Side-chain edits in a nanobody directed at a Planctomycetota protein

The target was a Planctomycetota protein annotated "Signal peptide prediction", possibly a single domain of it: MRIIRYLWASPYTALGCLVGATALATGGSGKLVDGVWEFHGGAAVRFLNRLPLPNVAAITLGHSVIGRTAQALEDTRSHERVHVRQFERWGFFMGPAYLGCSVVLWLRGRDYYRDNPFEREAYAKQ

The binder was a 124-residue nanobody (VHH) with the starting sequence: QVQLQESGGGLVQTGGSLRLSCKASGRDFKYYGMAWSRQAPGKQREFVASISSSKGYPYYSGSVKGRFTVSRDNAKETVYLQMNDLKPEDSAVYYCAATFGHYNYEDLNFFDYWGRGTQVTVSS

Modelled complex:
């Protein structure tokens, strides 16, 4: 059961771990927390700054989470674990599904982050 | 959209204490990160303290750490700033601010909603 979930989400986990490796190489840190790799600091902060929401504290990629600081990772852990479960359900399609929802919301003049169904679920279940 | 109303400011002597309150009106208060800033005459707006969304982790500027305590009561939709051991340099208008979601709560540029402010004056 769990190995299938890891394999289904693994393209995103691989991307997250690549970002995590750059954090480790540039003075950041990483650790495994309840089956999820958490990385912070170093080049990971620059990665976060390039996102459409540059003020975000953390982001989930499969079974990995990239945060600005260790405290950001701790403070957001429950929220980001909902996203981990979303990656387990949607697998490869999580990226297109999330972005597609945000594009539709943006085109309709809505808040493409706050109103995104994936974010609404994460805030509701965190 | 959320509206913020600060209260609790006033005149206090050096070494005294005040507790500021910021009542939020709107929905989903627990999902907002909250901050306190201050601005003295002729100075730039300065970060004082913030508290993350939900159960709340506090952040403090170096100048107030150990003297001020930020807290939140989600049921009352209110954030508090307990200010102890007040000094004349703490005199300023104190503003409450809010932002939705999980952000860098020490950067005031990312707070979308602001209150009108409450004056704190610390006499020598």
């Amino acid at each position: 059961m769990r190995i299938i979930r890891y394999l289904w989400a693994s393209p995103y986990t691989a991307l997250g771990c690549l970002v995590g490796a750059t954090a480790l190489a540039t003075g950041g840190s990483g650790k495994l927390v309840d089956g999820v790799w958490e990385f912070h600091g170093g080049a990971a902060v620059r990665f976060l700054n390039r996102l459409p929401l540059p003020n975000v504290a953390a982001i989930t990629l499969g079974h990995s989470v990239i945060g600005r600081t260790a405290q950001a990772l701790e403070d957001t852990r429950s929220h980001e674990r909902v996203h981990v479960r979303q990656f387990e359900r949607w697998g490869f399609f999580m990226g297109p599904a999330y972005l597609g929802c945000s594009v539709v919301l943006w085109l309709r003049g809505r808040d493409y982050y706050r109103d995104n169904p994936f974010e609404r679920e994460a805030y509701a279940k965190q | 959209q959320v509206q913020l109303q600060e209260s609790g400011g006033g005149l206090v002597q050096t070494g005294g204490s005040l507790r500021l309150s910021c009542k939020a009106s709107g929905r989903d208060f627990k999902y907002y990160g909250m901050a306190w800033s201050r601005q003295a005459p002729g100075k730039q707006r300065e970060f004082v303290a913030s508290i993350s969304s939900s159960k709340g982790y506090p952040y403090y500027s170096g100048s107030v750490k150990g003297r001020f305590t930020v807290s939140r009561d989600n049921a009352k939709e209110t954030v508090y700033l307990q200010m102890n051991d007040l000094k004349p340099e703490d005199s300023a208008v104190y503003y409450c601010a809010a932002t939705f979601g999980h952000y860098n709560y020490e950067d005031l540029n990312f707070f979308d909603y602001w209150g009108r402010g409450t004056q704190v004056t610390v006499s020598s």

The target site comprised Gln71, Glu74, Asp75, Thr76, His79 and Tyr123 in helices, and Pro54, Asn55, Val56, Ala57, Arg68, Tyr113, Arg114 and Gln126 in loops. Initially, the binder's CDR1 met target Arg114 and Tyr123, CDR2 met Gln71 and Asp75, and CDR3 reached from the Asn55 loop to Tyr123. Numbering is sequential along each chain rather than by an antibody convention.

All structures and binding effects were computed from modelled interfaces, and none was measured. Each candidate was made by editing the binder and was compared with the baseline, the best design up to that point.

(1) The Y31D, N104D variant was predicted to be less able to bind the target. In CDR1, Tyr31 had rested on target Tyr123 and hydrogen-bonded to its backbone, while Asn104 in CDR3 had hydrogen-bonded to target Asn55. The edits replaced a ring and a neutral amide with negative charges, which are costly to bury. No reliable pose emerged, and neither edit could be blamed individually.

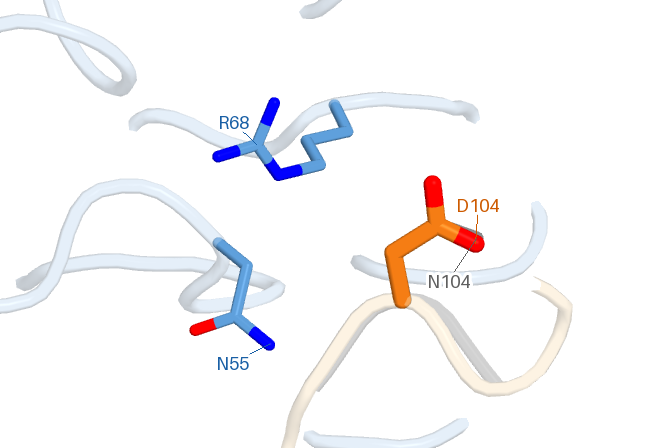
N104D beside target Asn55 and Arg68, with the old side chain gray, the new one orange and target residues blue. Throughout, dashed lines are the polar contacts of just the one model drawn; the discussion ignores those that don't recur across predictions.

(2) For S54G with F110Y, the prediction was a probable impairment. Ser54 in CDR2 had only grazed target Gln126, whereas Phe110 in CDR3 had lain against target Asn55. Glycine may have loosened its loop, or the added hydroxyl may have fitted poorly, but the model was too uncertain to show new contacts.

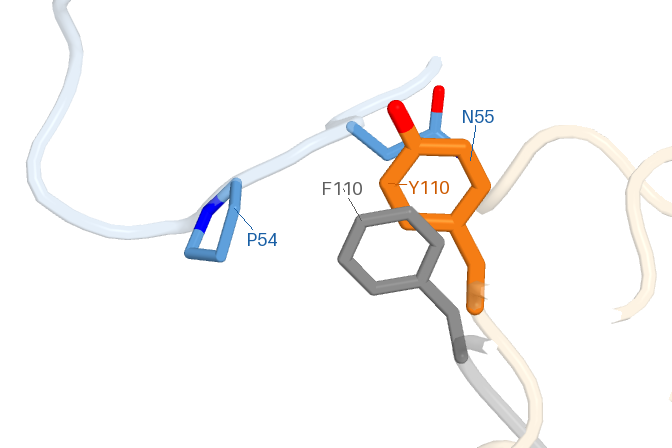
F110Y beside target Pro54 and Asn55.

(3) Y32V made the computed binding weaker. Tyr32 in CDR1 had hydrogen-bonded to target Arg114, and valine has neither the reach nor the polar group to do so. The complex could not be modelled confidently, but this lone edit suggested that the tyrosine mattered.

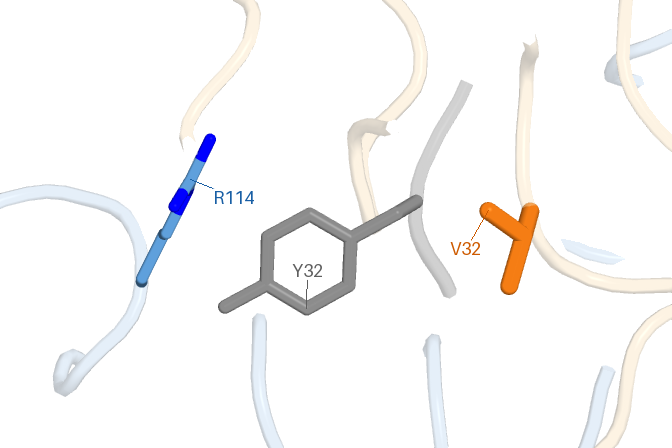
Y32V beside target Arg114.

(4) With Y32R and F110D, the binder was expected to bind far less tightly. The first edit exchanged the hydrogen-bonding partner of target Arg114 for a like charge, and the second removed the ring lying against target Asn55. Repulsion and lost packing were both plausible causes, although no dependable pose was available to examine.

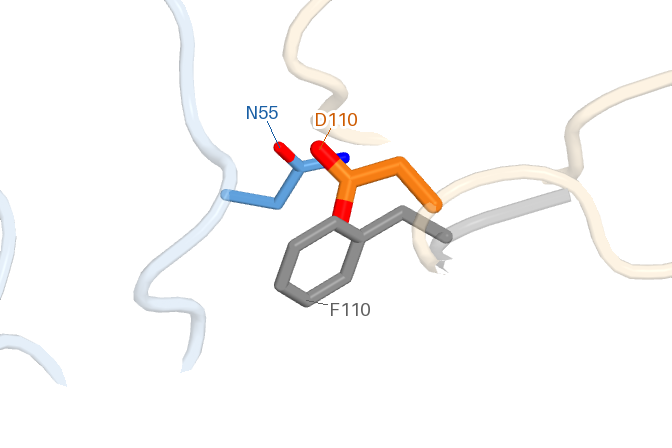
F110D beside target Asn55, with the variant overlaid on the earlier design's pose.

(5) For S52D, the computed binding was weakened relative to the baseline. Ser52 in CDR2 had hydrogen-bonded to target Asp75. The new pose was unresolved, but the likely reason was that one carboxylate now faced another where a small hydroxyl had served as a donor.

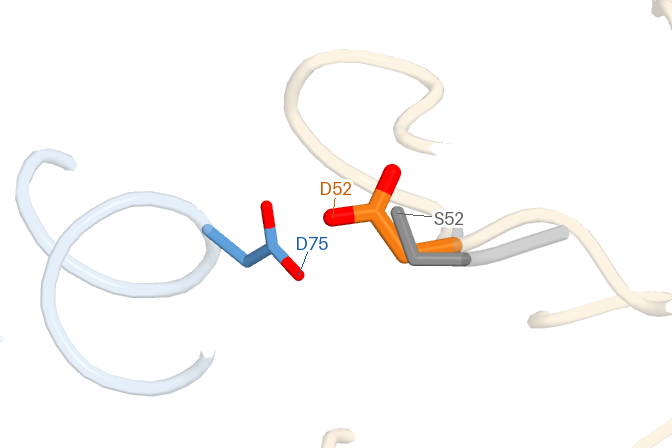
S52D beside target Asp75.

(6) Judged against the baseline, L108I conferred improved binding in the prediction, and this candidate became the new baseline. Neither leucine nor isoleucine at this CDR3 position touched the target consistently, so the contacts did not explain the gain. The β-branched side chain may have influenced the loop's shape.

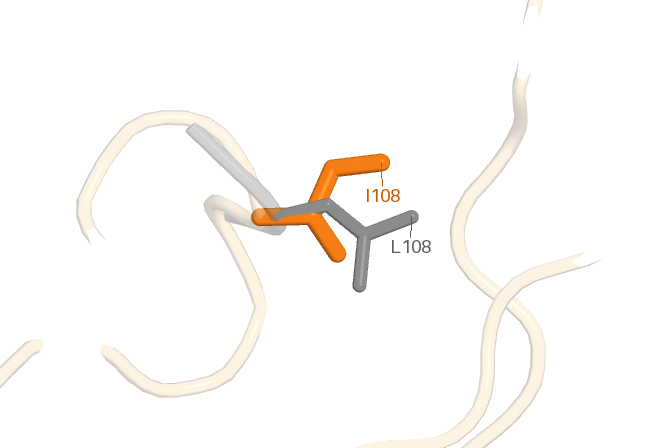
L108I, with no target residue close enough to be drawn.

(7) The F100W variant was thought to be less able to bind. Like Phe100, the tryptophan in CDR3 lay against target Arg114 and Tyr123, and its backbone added a hydrogen bond to Arg114. Binder Thr99 and Tyr103 also bonded to that arginine, and Tyr103 reached target Tyr113. However, binder Tyr31 lost its hold on Tyr123, and Tyr32 its bond to Arg114. The larger ring appeared to have gained CDR3 contacts at the expense of CDR1, and it was not retained.

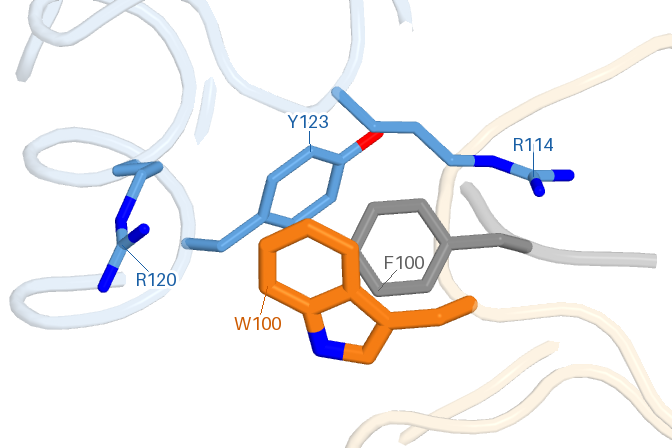
F100W among target Arg114, Arg120 and Tyr123.

(8) N104L was modelled as a probable impairment. Leucine preserved the main-chain hydrogen bonding to target Asn55 and the baseline's contact with target Arg68, but no longer packed against Asn55. A small amide seemed to suit these polar surroundings better than a hydrocarbon side chain.

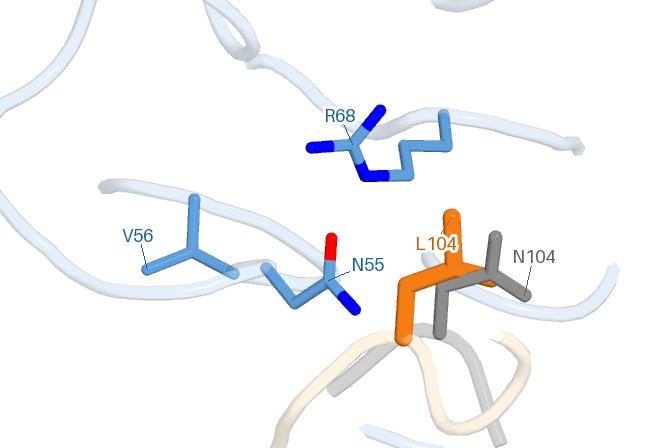
N104L among target Asn55, Val56 and Arg68.

(9) Y103F and D107N together made the predicted binding stronger, and both CDR3 edits were carried forward. Tyr103 had contacted target Pro54, Asn55 and Val56; phenylalanine kept Asn55 and Val56 but exchanged Pro54 for Tyr113. Position 107 only brushed Asn55 before and after. A less polar ring may have suited this partly hydrophobic patch, or removing the charge may have helped, but the two effects were not separated.

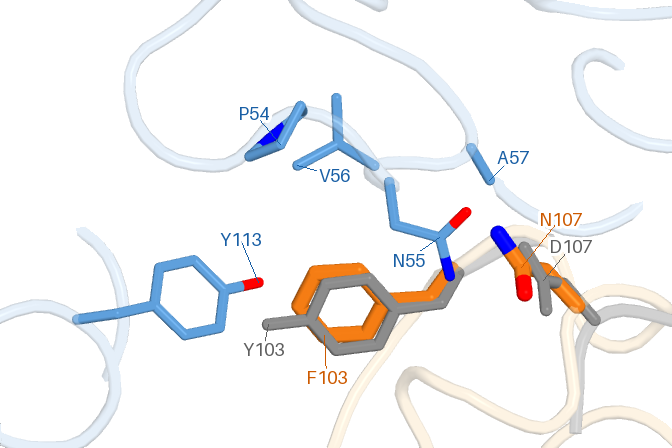
Y103F and D107N near target Pro54, Asn55, Val56, Ala57 and Tyr113.

(10) With Y57L and N104Y, the binder was expected to bind less tightly. In the baseline, Tyr57 of CDR2 lay across target Gln71, Glu74 and Asp75 and hydrogen-bonded to Glu74. Leucine retained only the Asp75 contact, although the backbone of binder Pro58 gained a bond to Gln71. Tyr104 kept the backbone pairing with target Asn55 and the contact with Arg68, but lost a further hydrogen bond to Asn55. Either set of losses could have accounted for the result.

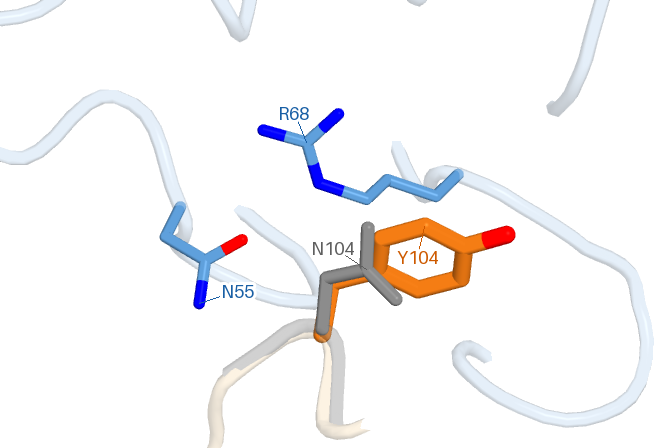
N104Y beside target Asn55 and Arg68.

(11) For K55H, the computed binding was essentially unchanged, and the baseline stood. Lys55 in CDR2 had only skimmed target Glu74 and Asp75. Histidine settled against Asp75 and bonded to it through the backbone, but the closer contact brought no clear benefit, perhaps because it came with less positive charge beside these acids.

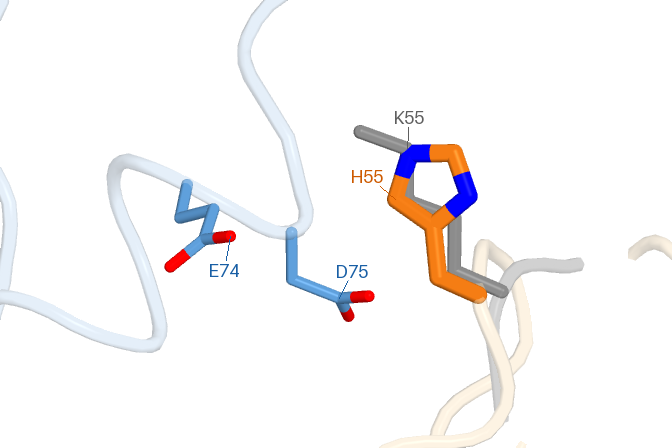
K55H beside target Glu74 and Asp75.

(12) Judged against the baseline, S53F with T99I conferred improved predicted binding, and both edits were adopted. Ser53 in CDR2 had made no persistent contact, whereas phenylalanine reached target Tyr123; binder Lys55 also came to rest against target Glu74. Position 99 in CDR3 made no lasting contact before or after. The new aromatic packing was the most visible explanation, though an indirect contribution from Ile99 remained possible.

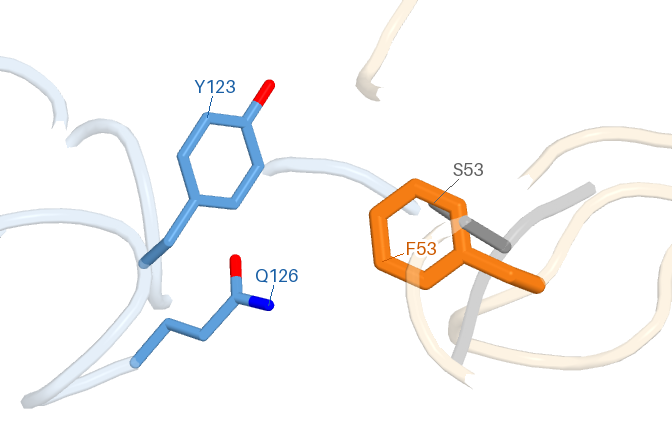
S53F beside target Tyr123 and Gln126.

(13) The P58F, G101Y variant was predicted to be far less able to bind. Pro58 in CDR2 had lacked any stable target contact, and Gly101 in CDR3 had lightly touched target Tyr123. No trustworthy pose resulted. Proline restrains a backbone and glycine permits tight turns and close approach, so large rings may have distorted either loop or crowded the interface.

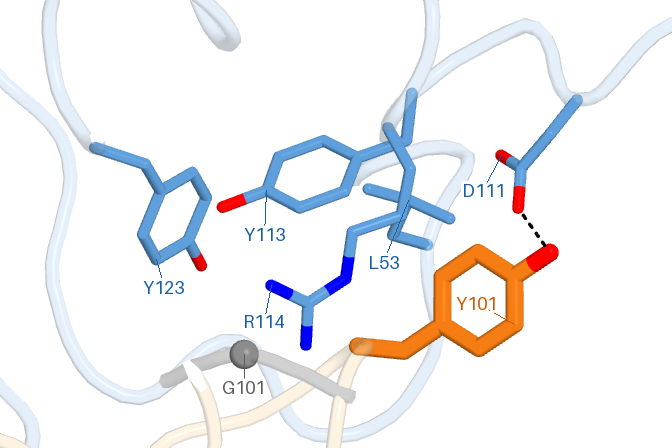
G101Y among target Leu53, Asp111, Tyr113, Arg114 and Tyr123.

(14) For Y31N with N107R, the prediction was a large impairment. Tyr31, by then only marginally touching target Tyr123 and Gln126, gave way to an asparagine that hydrogen-bonded to Gln126. Arg107 pressed against target Asn55, which Asn107 had merely brushed. Meanwhile, binder Ser52 and Ser54 lost their hydrogen bonds to target Asp75, and Phe53 replaced Ser54 in packing against it. The local gains were apparently outweighed by this disturbance of CDR2, which could not be assigned to either edit.

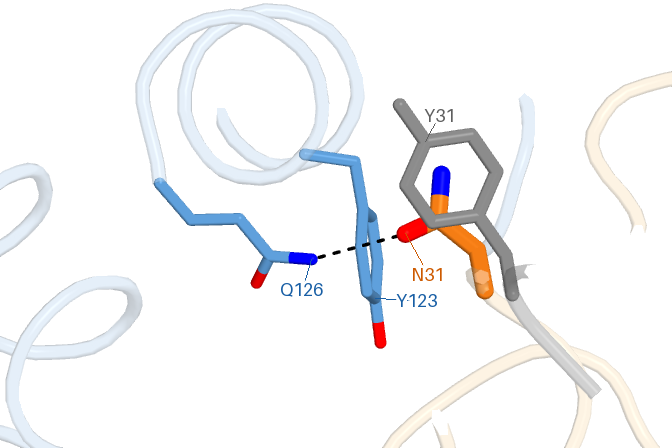
Y31N beside target Tyr123 and Gln126.

(15) F103S made the modelled binding weaker. Serine hydrogen-bonded to the backbone of target Asn55 but gave up the ring's packing against Asn55, Val56 and Tyr113. In CDR2, Ser54 and Lys55 also lost packing against the target's acidic residues, although Phe53 gained a contact with target Gln126. A small polar group seemed a poor substitute for a ring here.

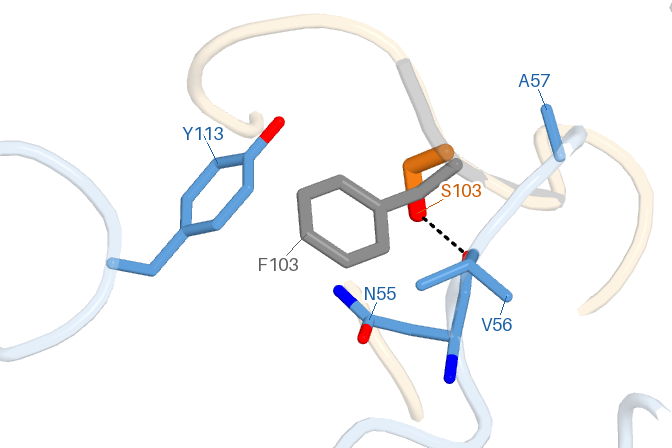
F103S among target Asn55, Val56, Ala57 and Tyr113.

The best design overall was candidate 12, which carried S53F, T99I, Y103F, D107N and L108I. It had a confidently modelled interface and was predicted to bind far better than the starting nanobody.

Its sequence was: QVQLQESGGGLVQTGGSLRLSCKASGRDFKYYGMAWSRQAPGKQREFVASISFSKGYPYYSGSVKGRFTVSRDNAKETVYLQMNDLKPEDSAVYYCAAIFGHFNYENINFFDYWGRGTQVTVSS

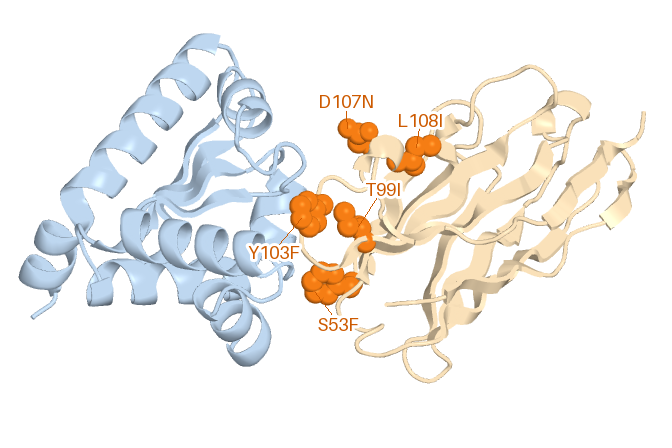
The final complex, with the target pale blue, the binder pale orange and side chains that differ from the start shown as orange spheres.

Overall, the predictions favored aromatic packing supported by specific polar contacts. Binder Phe53 and Phe100 lay against target Tyr123, Phe103 covered target Asn55, Val56 and Tyr113, and Phe110 met target Pro54 and Asn55. Target Arg114 was held by hydrogen bonds from binder Gln1 and Tyr32 and a salt bridge from Asp28. The acidic patch at target Glu74 and Asp75 suited the hydroxyl-bearing Ser52, Ser54 and Tyr57, with lysine or histidine tolerated at binder position 55. At position 104, asparagine was preferred beside target Asn55. Binder His102, never edited, paired with the backbone of target Ala57 and contacted Thr76, His79, Tyr123 and Gln126.

The predictions disfavored a carboxylate facing target Asp75, loss of the ring at binder position 32 or 103, tryptophan at 100 and leucine at 104. On the weaker evidence of paired edits, they also argued against a positive charge facing target Arg114, changes to binder Tyr31 or Phe110, and bulky replacements for Pro58 and Gly101. New hydrogen bonds brought no predicted advantage when established contacts were lost along the way.